Side chains at the interface of a minibinder and a methyltransferase

The target, a methyltransferase from Bacillales: MLADNGIFIFDTRFPSKEELIQPSTEEYWTSVSDEKGRKCDLYTEMTYDSIQQIQHYITTRRFYEDDMQVEELKTTIDLRYTYPQELERLLVVNGFELLHIYNDWEGNELGEDCYSMVVVCRKKK

The starting minibinder, 76 residues long: GSKIIYLELIFGSDSTFSASALTSMIALAMAIAEQMDSDGYDEDIDEVMKLGKEKREEEDPPPDDYYTIYAYIIVN

Folding the sequences together gives this model.
């Protein structure tokens, strides 16, 4: 017999207010070390297509040896946002009932300054 | 007892994470849930939340070439 109350939990991106109005200028993100021990500084820049709801990211990695930049790599990714009301309709159409939307996997409340959401839903009877 | 089925949806740099990709994941989750015989489990939800937190912490910093959705289905 098939389950009547299966639980489905997943996360996805949520567009913080700050992220949506951020200027499309390159900004420092973080630093890591590569396998050779070189310092690698990561920078991001982004543009938002509000009609398609797609965030276009460019990540630039700059590698240093002895404080001299020795390499630079650029990559891109395009990420569409699905806002809570659209997401709920997708869930309902597919036979799920929405139970909760949290900001994170710790169950904090979703708000305008959040960057992600964790969605808890169950199979409708 | 209950089972937790783990799924990842991964999108590379030449892909767009779209509404159709999310819809496909949701449909897959429903198909899996229909194969199982169980009731709802509040205790299992808390366990999944801990697993998801751990998964995101392991991903710090996240890869810039991929976008990943972590998904869990709780069944019996």
């Amino acid at each position: 017999m098939l389950a009547d109350n299966g639980i489905f939990i997943f996360d996805t991106r949520f567009p913080s207010k700050e992220e949506l109005i951020q200027p499309s200028t390159e900004e420092y993100w973080t630093s890591v070390s590569d396998e050779k021990g070189r310092k690698c500084d990561l920078y991001t820049e982004m543009t938002y297509d509000s009609i398609q709801q797609i965030q276009h990211y460019i990540t630039t990695r700059r590698f240093y040896e002895d404080d001299m930049q020795v390499e630079e790599l650029k990559t891109t990714i395009d990420l569409r946002y699905t806002y809570p009301q659209e997401l709920e309709r997708l869930l309902v159409v597919n036979g799920f009932e929405l139970l909760h939307i949290y900001n994170d996997w710790e169950g904090n409340e979703l708000g305008e300054d959040c960057y992600s959401m964790v969605v808890v839903c169950r199979k409708k009877k | 007892g209950s089972k937790i089925i783990y799924l990842e949806l991964i999108f590379g740099s030449d892909s767009t994470f779209s509404a159709s990709a999310l819809t496909s994941m949701i449909a897959l989750a429903m198909a899996i849930a229909e194969q199982m015989d169980s009731d709802g489990y509040d205790e299992d939800i808390d366990e999944v939340m801990k697993l998801g937190k751990e998964k995101r912490e392991e991903e710090d910093p996240p890869p810039d070439d991929y976008y990943t959705i972590y998904a869990y289905i709780i069944v019996n």

The site centered on a target strand running from I7 to R13. Binder strand 2 paired with it through the backbones of Y70, Y72 and I74. Binder helix 1 lay against a largely hydrophobic target patch including F8, F10, L91 and F96, while helix 2 met target I9, W105 and the acidic D11 and E106. A binder loop reached another target strand at D78 to R80.

Nothing here was measured experimentally: all structures and binding effects were computational predictions. Each mutant was made from, and compared with, the best design so far, called the template. Edits always refer to the binder.

1. With Q35Y+M49N, predicted binding was reduced. In helix 2, M49 had rested against target Y102, W105 and V118, whereas the shorter, polar asparagine kept only W105. Position 35, in helix 1, made no lasting target contact as either residue. Poorer coverage of the hydrophobic patch was the likelier cause, although the edits were not tested separately.

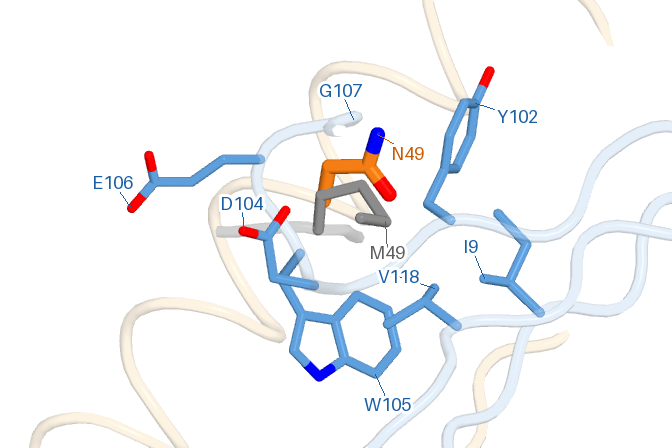
M49N near target Y102, W105 and V118, with the old side chain gray, the new one orange and target residues blue. The close-ups each come from a single predicted structure, whose polar contacts are dashed; the text counts only contacts that most of the models share.

2. Computed binding went down for A29L+M30F. Both edits enlarged helix 1 side chains. A29 had touched target F8 and F96, but leucine retained only F8. F30 exchanged methionine's contact with target G95 for G6 and F8, keeping F96 and K123. Binder M25 and A71 also lost their hold on target F8 and F10, respectively, suggesting that the extra bulk disturbed a close fit.

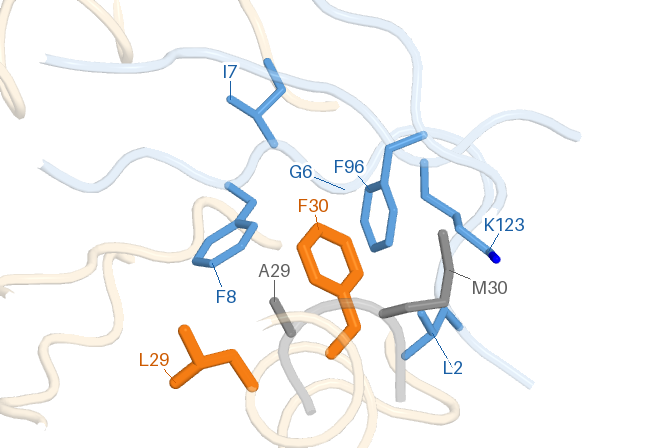
A29L and M30F near target G6, F8, F96 and K123, with the old binder overlaid on the new pose.

3. The Y70R+I73R mutant was predicted to bind far more weakly. In strand 2, Y70 had formed backbone hydrogen bonds with target D11, and I73 had leaned on target F8. The mutant could not be placed reliably, so its contacts were unknown. Burying a charge beside F8 would plausibly be costly, but either arginine could have contributed.

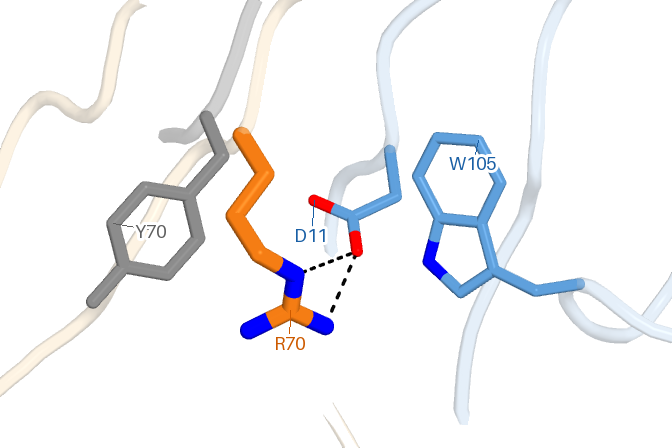
Y70R with target D11 and W105.

4. Y70F alone left predicted binding essentially unchanged. Phenylalanine preserved the hydrogen bonds to target D11, as expected for bonds made by the binder's main chain, so the tyrosine hydroxyl appeared dispensable. A contact between binder D64 and target T59 disappeared without evident cost. The template stayed as it was.

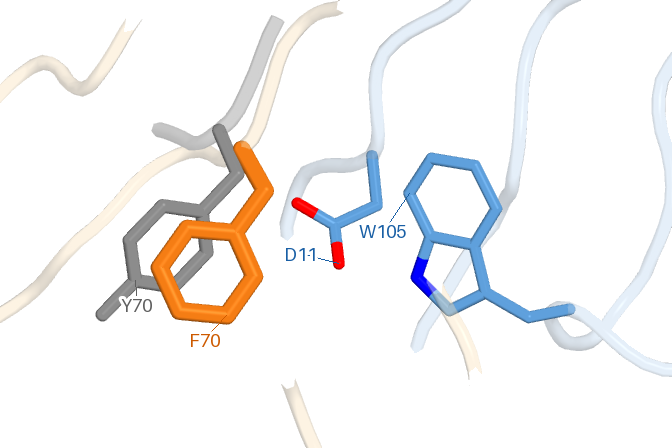
Y70F beside target D11 and W105.

5. Predicted binding was weaker with S13D+A29L. Loop residue S13 had grazed target T76, and aspartate only brushed T75 and T76. As in mutant 2, L29 kept target F8 but lost F96, and binder A71 separated from target F10. New contacts from binder L22 to target F10 and L87 did not compensate. The repeated pattern suggested that leucine was too large at 29, though it was never tried alone.

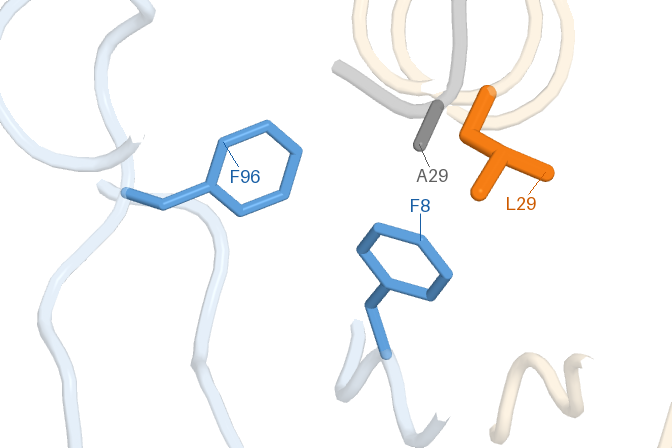
A29L next to target F8 and F96.

6. L22S reduced predicted binding. This helix 1 leucine had sat against target T82, which the small, polar serine scarcely reached. Nearby, binder F17 lost both its backbone hydrogen bonds with target D78 and R80 and its contact with L79. The leucine therefore seemed to help hold the neighboring loop in place.

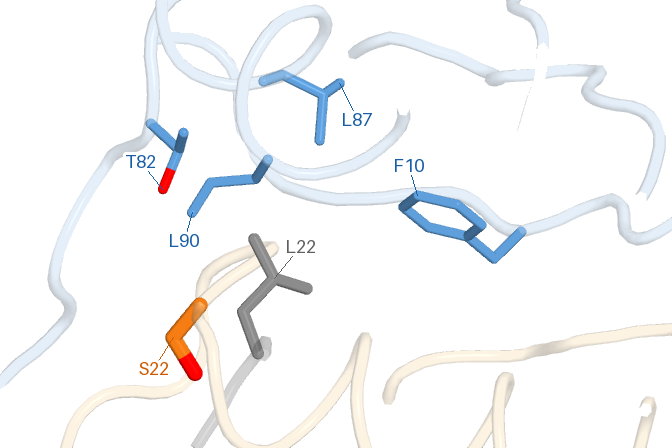
L22S among target F10, T82, L87 and L90.

7. For Y72H+I73M, computed binding went down sharply. The edited strand 2 residues kept their partners: H72 still paired with the backbone of target I9 and touched W105, and M73 still met F8. In helix 1, binder A29 lost target F96 and M30 lost G95. These shifts hardly explained so large a drop. A smaller, more polar ring and the loss of a strand-favoring branched residue may both have mattered.

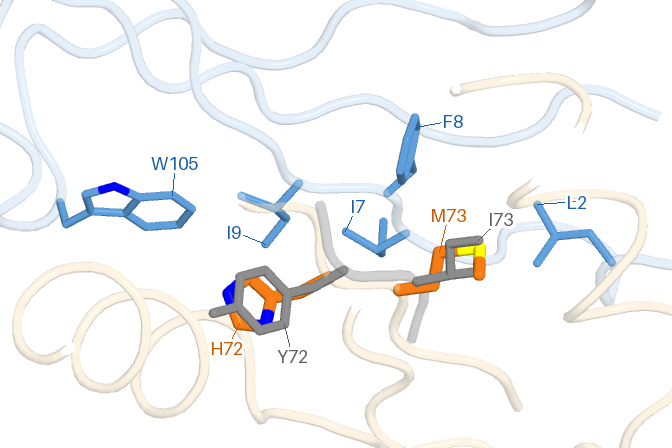
Y72H and I73M with target I7, F8, I9 and W105.

8. Predicted binding was much weaker for M36I+R56G. R56, in helix 2, had formed a salt bridge with target D11, and glycine offered no replacement. In helix 1, M36 had no persistent target contact, and isoleucine only skimmed target A3. Losing the charge pair, together with glycine's tendency to destabilize helices, was a reasonable explanation, although M36I could not be excluded.

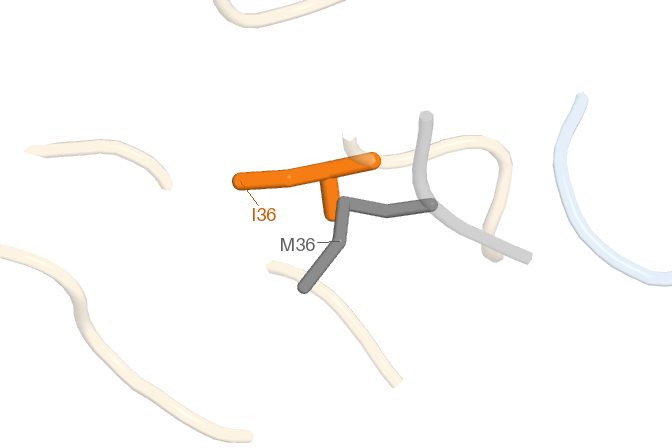
M36I with the old binder overlaid on the new pose and no target residue near enough to show.

9. K53L made no appreciable difference to predicted binding, and the template was retained. The helix 2 lysine had both lain against target E106 and formed a salt bridge with it. Leucine kept only the close contact. Either this charge pair contributed little, as is common for exposed ones, or leucine's packing made up for it.

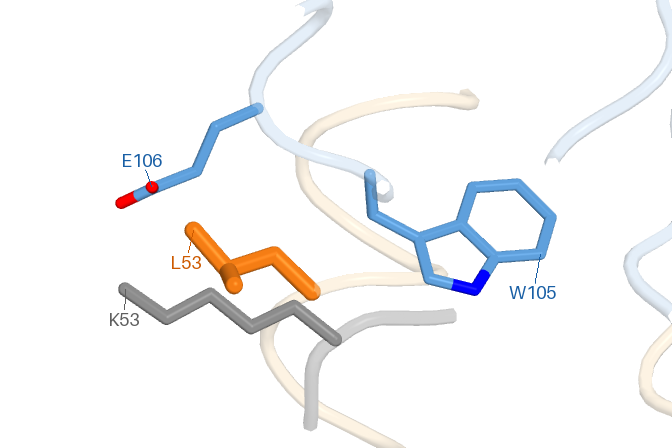
K53L beside target W105 and E106.

10. With S13L, the binder was predicted to bind more weakly. Serine had only just reached target T76, while leucine settled against T75. The sole loss elsewhere, binder D64 with target T59, had been harmless in mutants 4 and 9, so the contacts did not explain the result. The loop may simply have preferred a small residue here.

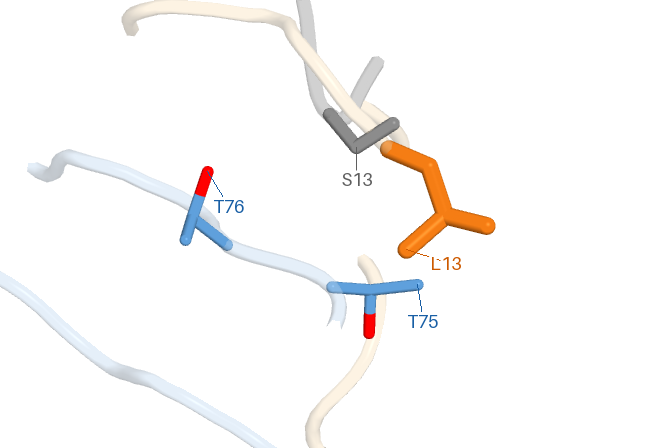
S13L near target T75 and T76.

11. D14N+S15E improved predicted binding. D14 had made no stable target contact, but N14 hydrogen-bonded to target T76 through both backbone and side chain. S15 had only brushed target D78, whereas E15 paired with its backbone. Binder F17 also gained target R13. The loop apparently lined up more fully along the target strand, helped perhaps by asparagine's ability to donate hydrogen bonds. Neither edit was isolated, and both entered the template.

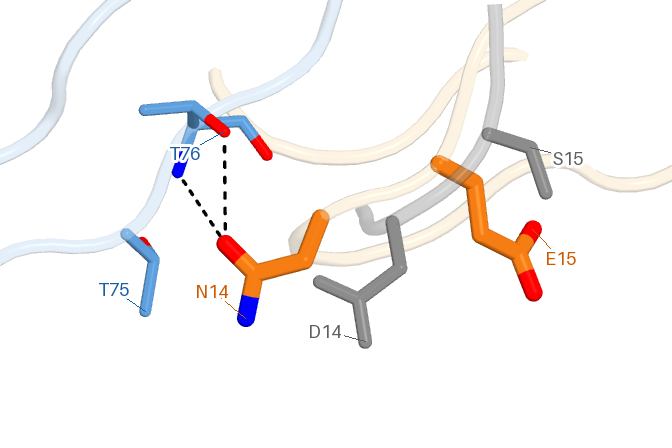
D14N and S15E alongside target T75 and T76.

12. Computed binding went up with D65P. In the loop before strand 2, aspartate had formed a salt bridge with target R61. Proline instead nestled against target T59 and I77, and contacts appeared between binder N14 and target T75, I26 and F8, and P63 and V32. Its nonpolar ring probably suited this surface while stiffening an already proline-rich loop. D65P was carried into the template.

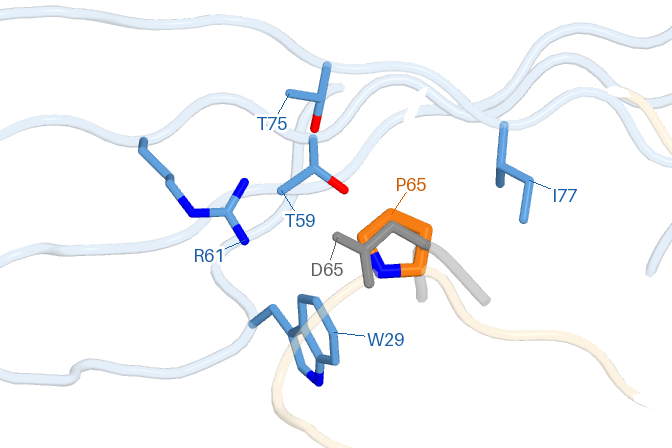
D65P among target W29, T59, R61, T75 and I77.

13. Predicted binding was about the same after M25F. The helix 1 methionine had spanned target F8 and F10, but phenylalanine touched only F8. The contacts that binder N14, I26 and P63 had gained in mutant 12 also vanished, hinting that they were not the main source of that improvement. An aromatic ring was tolerated without benefit, and the template kept M25.

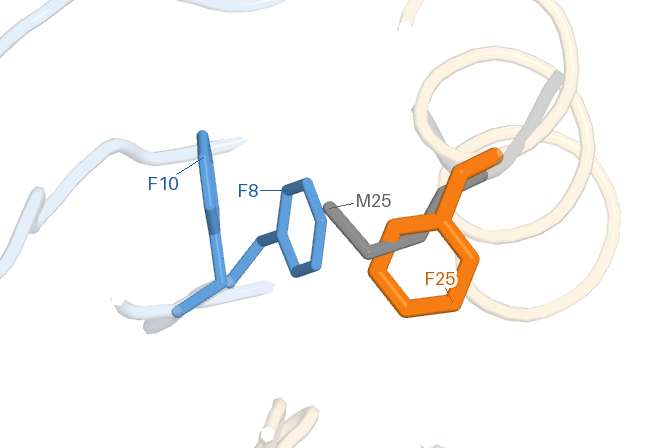
M25F against target F8 and F10.

14. Y70F, repeated on the current template, again left predicted binding effectively unchanged. The backbone bonds to target D11 persisted, and only the contact of binder N14 with target T75 was lost. The hydroxyl thus seemed unimportant in both backgrounds. The edit was not adopted.

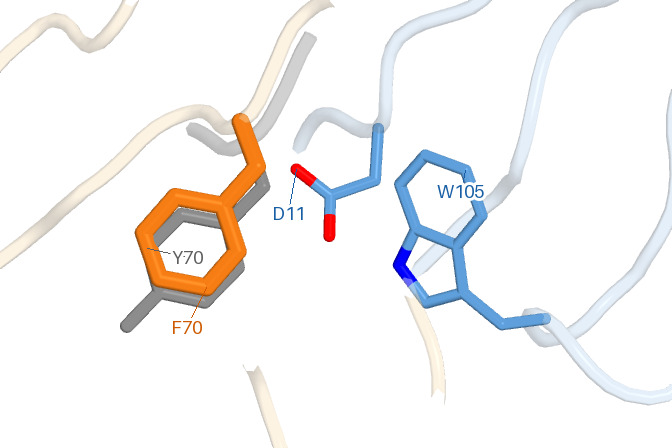
Y70F with target D11 and W105.

15. F17L+P63L gave weaker predicted binding. Both loop residues kept their partners: L17 touched target R13 and L79 and paired with D78 and R80, while L63 still met target V32. However, binder N14 lost target T75 and a hydrogen bond to the T76 backbone, and I45 lost target V120. A new backbone bond from binder G40 to target D4 did not offset the decline. Less aromatic surface or a looser loop could have been responsible.

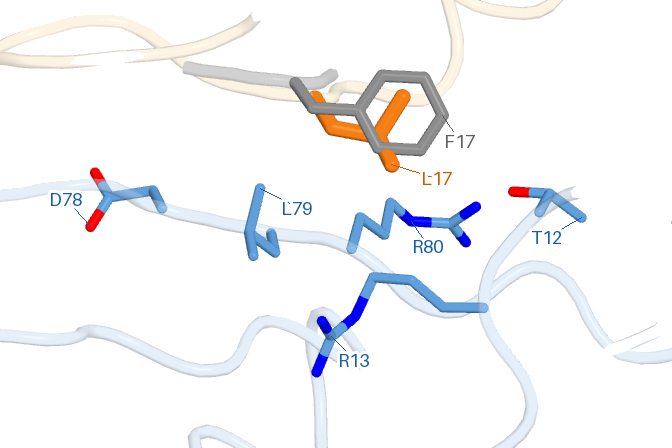
F17L near target R13, D78, L79 and R80.

16. Predicted binding was greatly reduced by I45M+G52R, both in helix 2. I45 had contacted target I7, I9 and V120, and methionine gave up I7. G52 had lain just within reach of target W105, against which arginine now pressed. Binder M49 lost target V118, K53 lost its salt bridge with target E106, and F17 lost target R13. A bulky arginine may have pushed the helix out of position, but its effect was not separated from that of I45M.

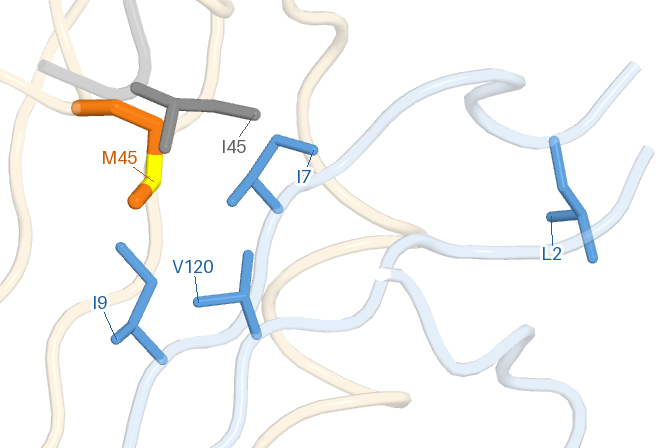
I45M among target L2, I7, I9 and V120.

The best design overall was mutant 12, carrying D14N+S15E+D65P: GSKIIYLELIFGSNETFSASALTSMIALAMAIAEQMDSDGYDEDIDEVMKLGKEKREEEDPPPDPYYTIYAYIIVN

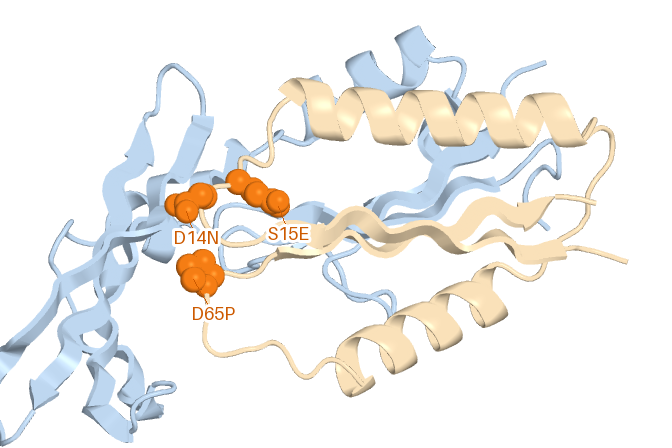
The whole final complex, with the target pale blue, the binder pale orange and side chains that differ from the start as orange spheres.

The predictions favored a binder that paired its backbone with two target strands: positions 70, 72 and 74 with target D11, I9 and I7, and positions 14, 15 and 17 with target T76, D78 and R80. N14 with E15 suited the latter pairing, and proline at 65 suited target T59 and I77. Tyrosine and phenylalanine served equally at 70, while the aromatic Y72 and branched I73 were best left together.

Around these strands, the models preferred closely fitted nonpolar side chains: leucine at 22, methionine or phenylalanine at 25, and the original I26, A29 and M30 over the target patch around F8 and F96. In helix 2, they favored I45 and M49 against target I9, V118 and their neighbors. Arginine at 56, facing target D11, looked worth keeping, whereas the charge at 53 was optional.

The predictions argued against serine at 22 and leucine at 13. On the less certain evidence of paired edits, they also disfavored extra bulk at 29, 30 or 52, a short polar residue at 49, arginines in strand 2, and exchanging F17 and P63 for leucines.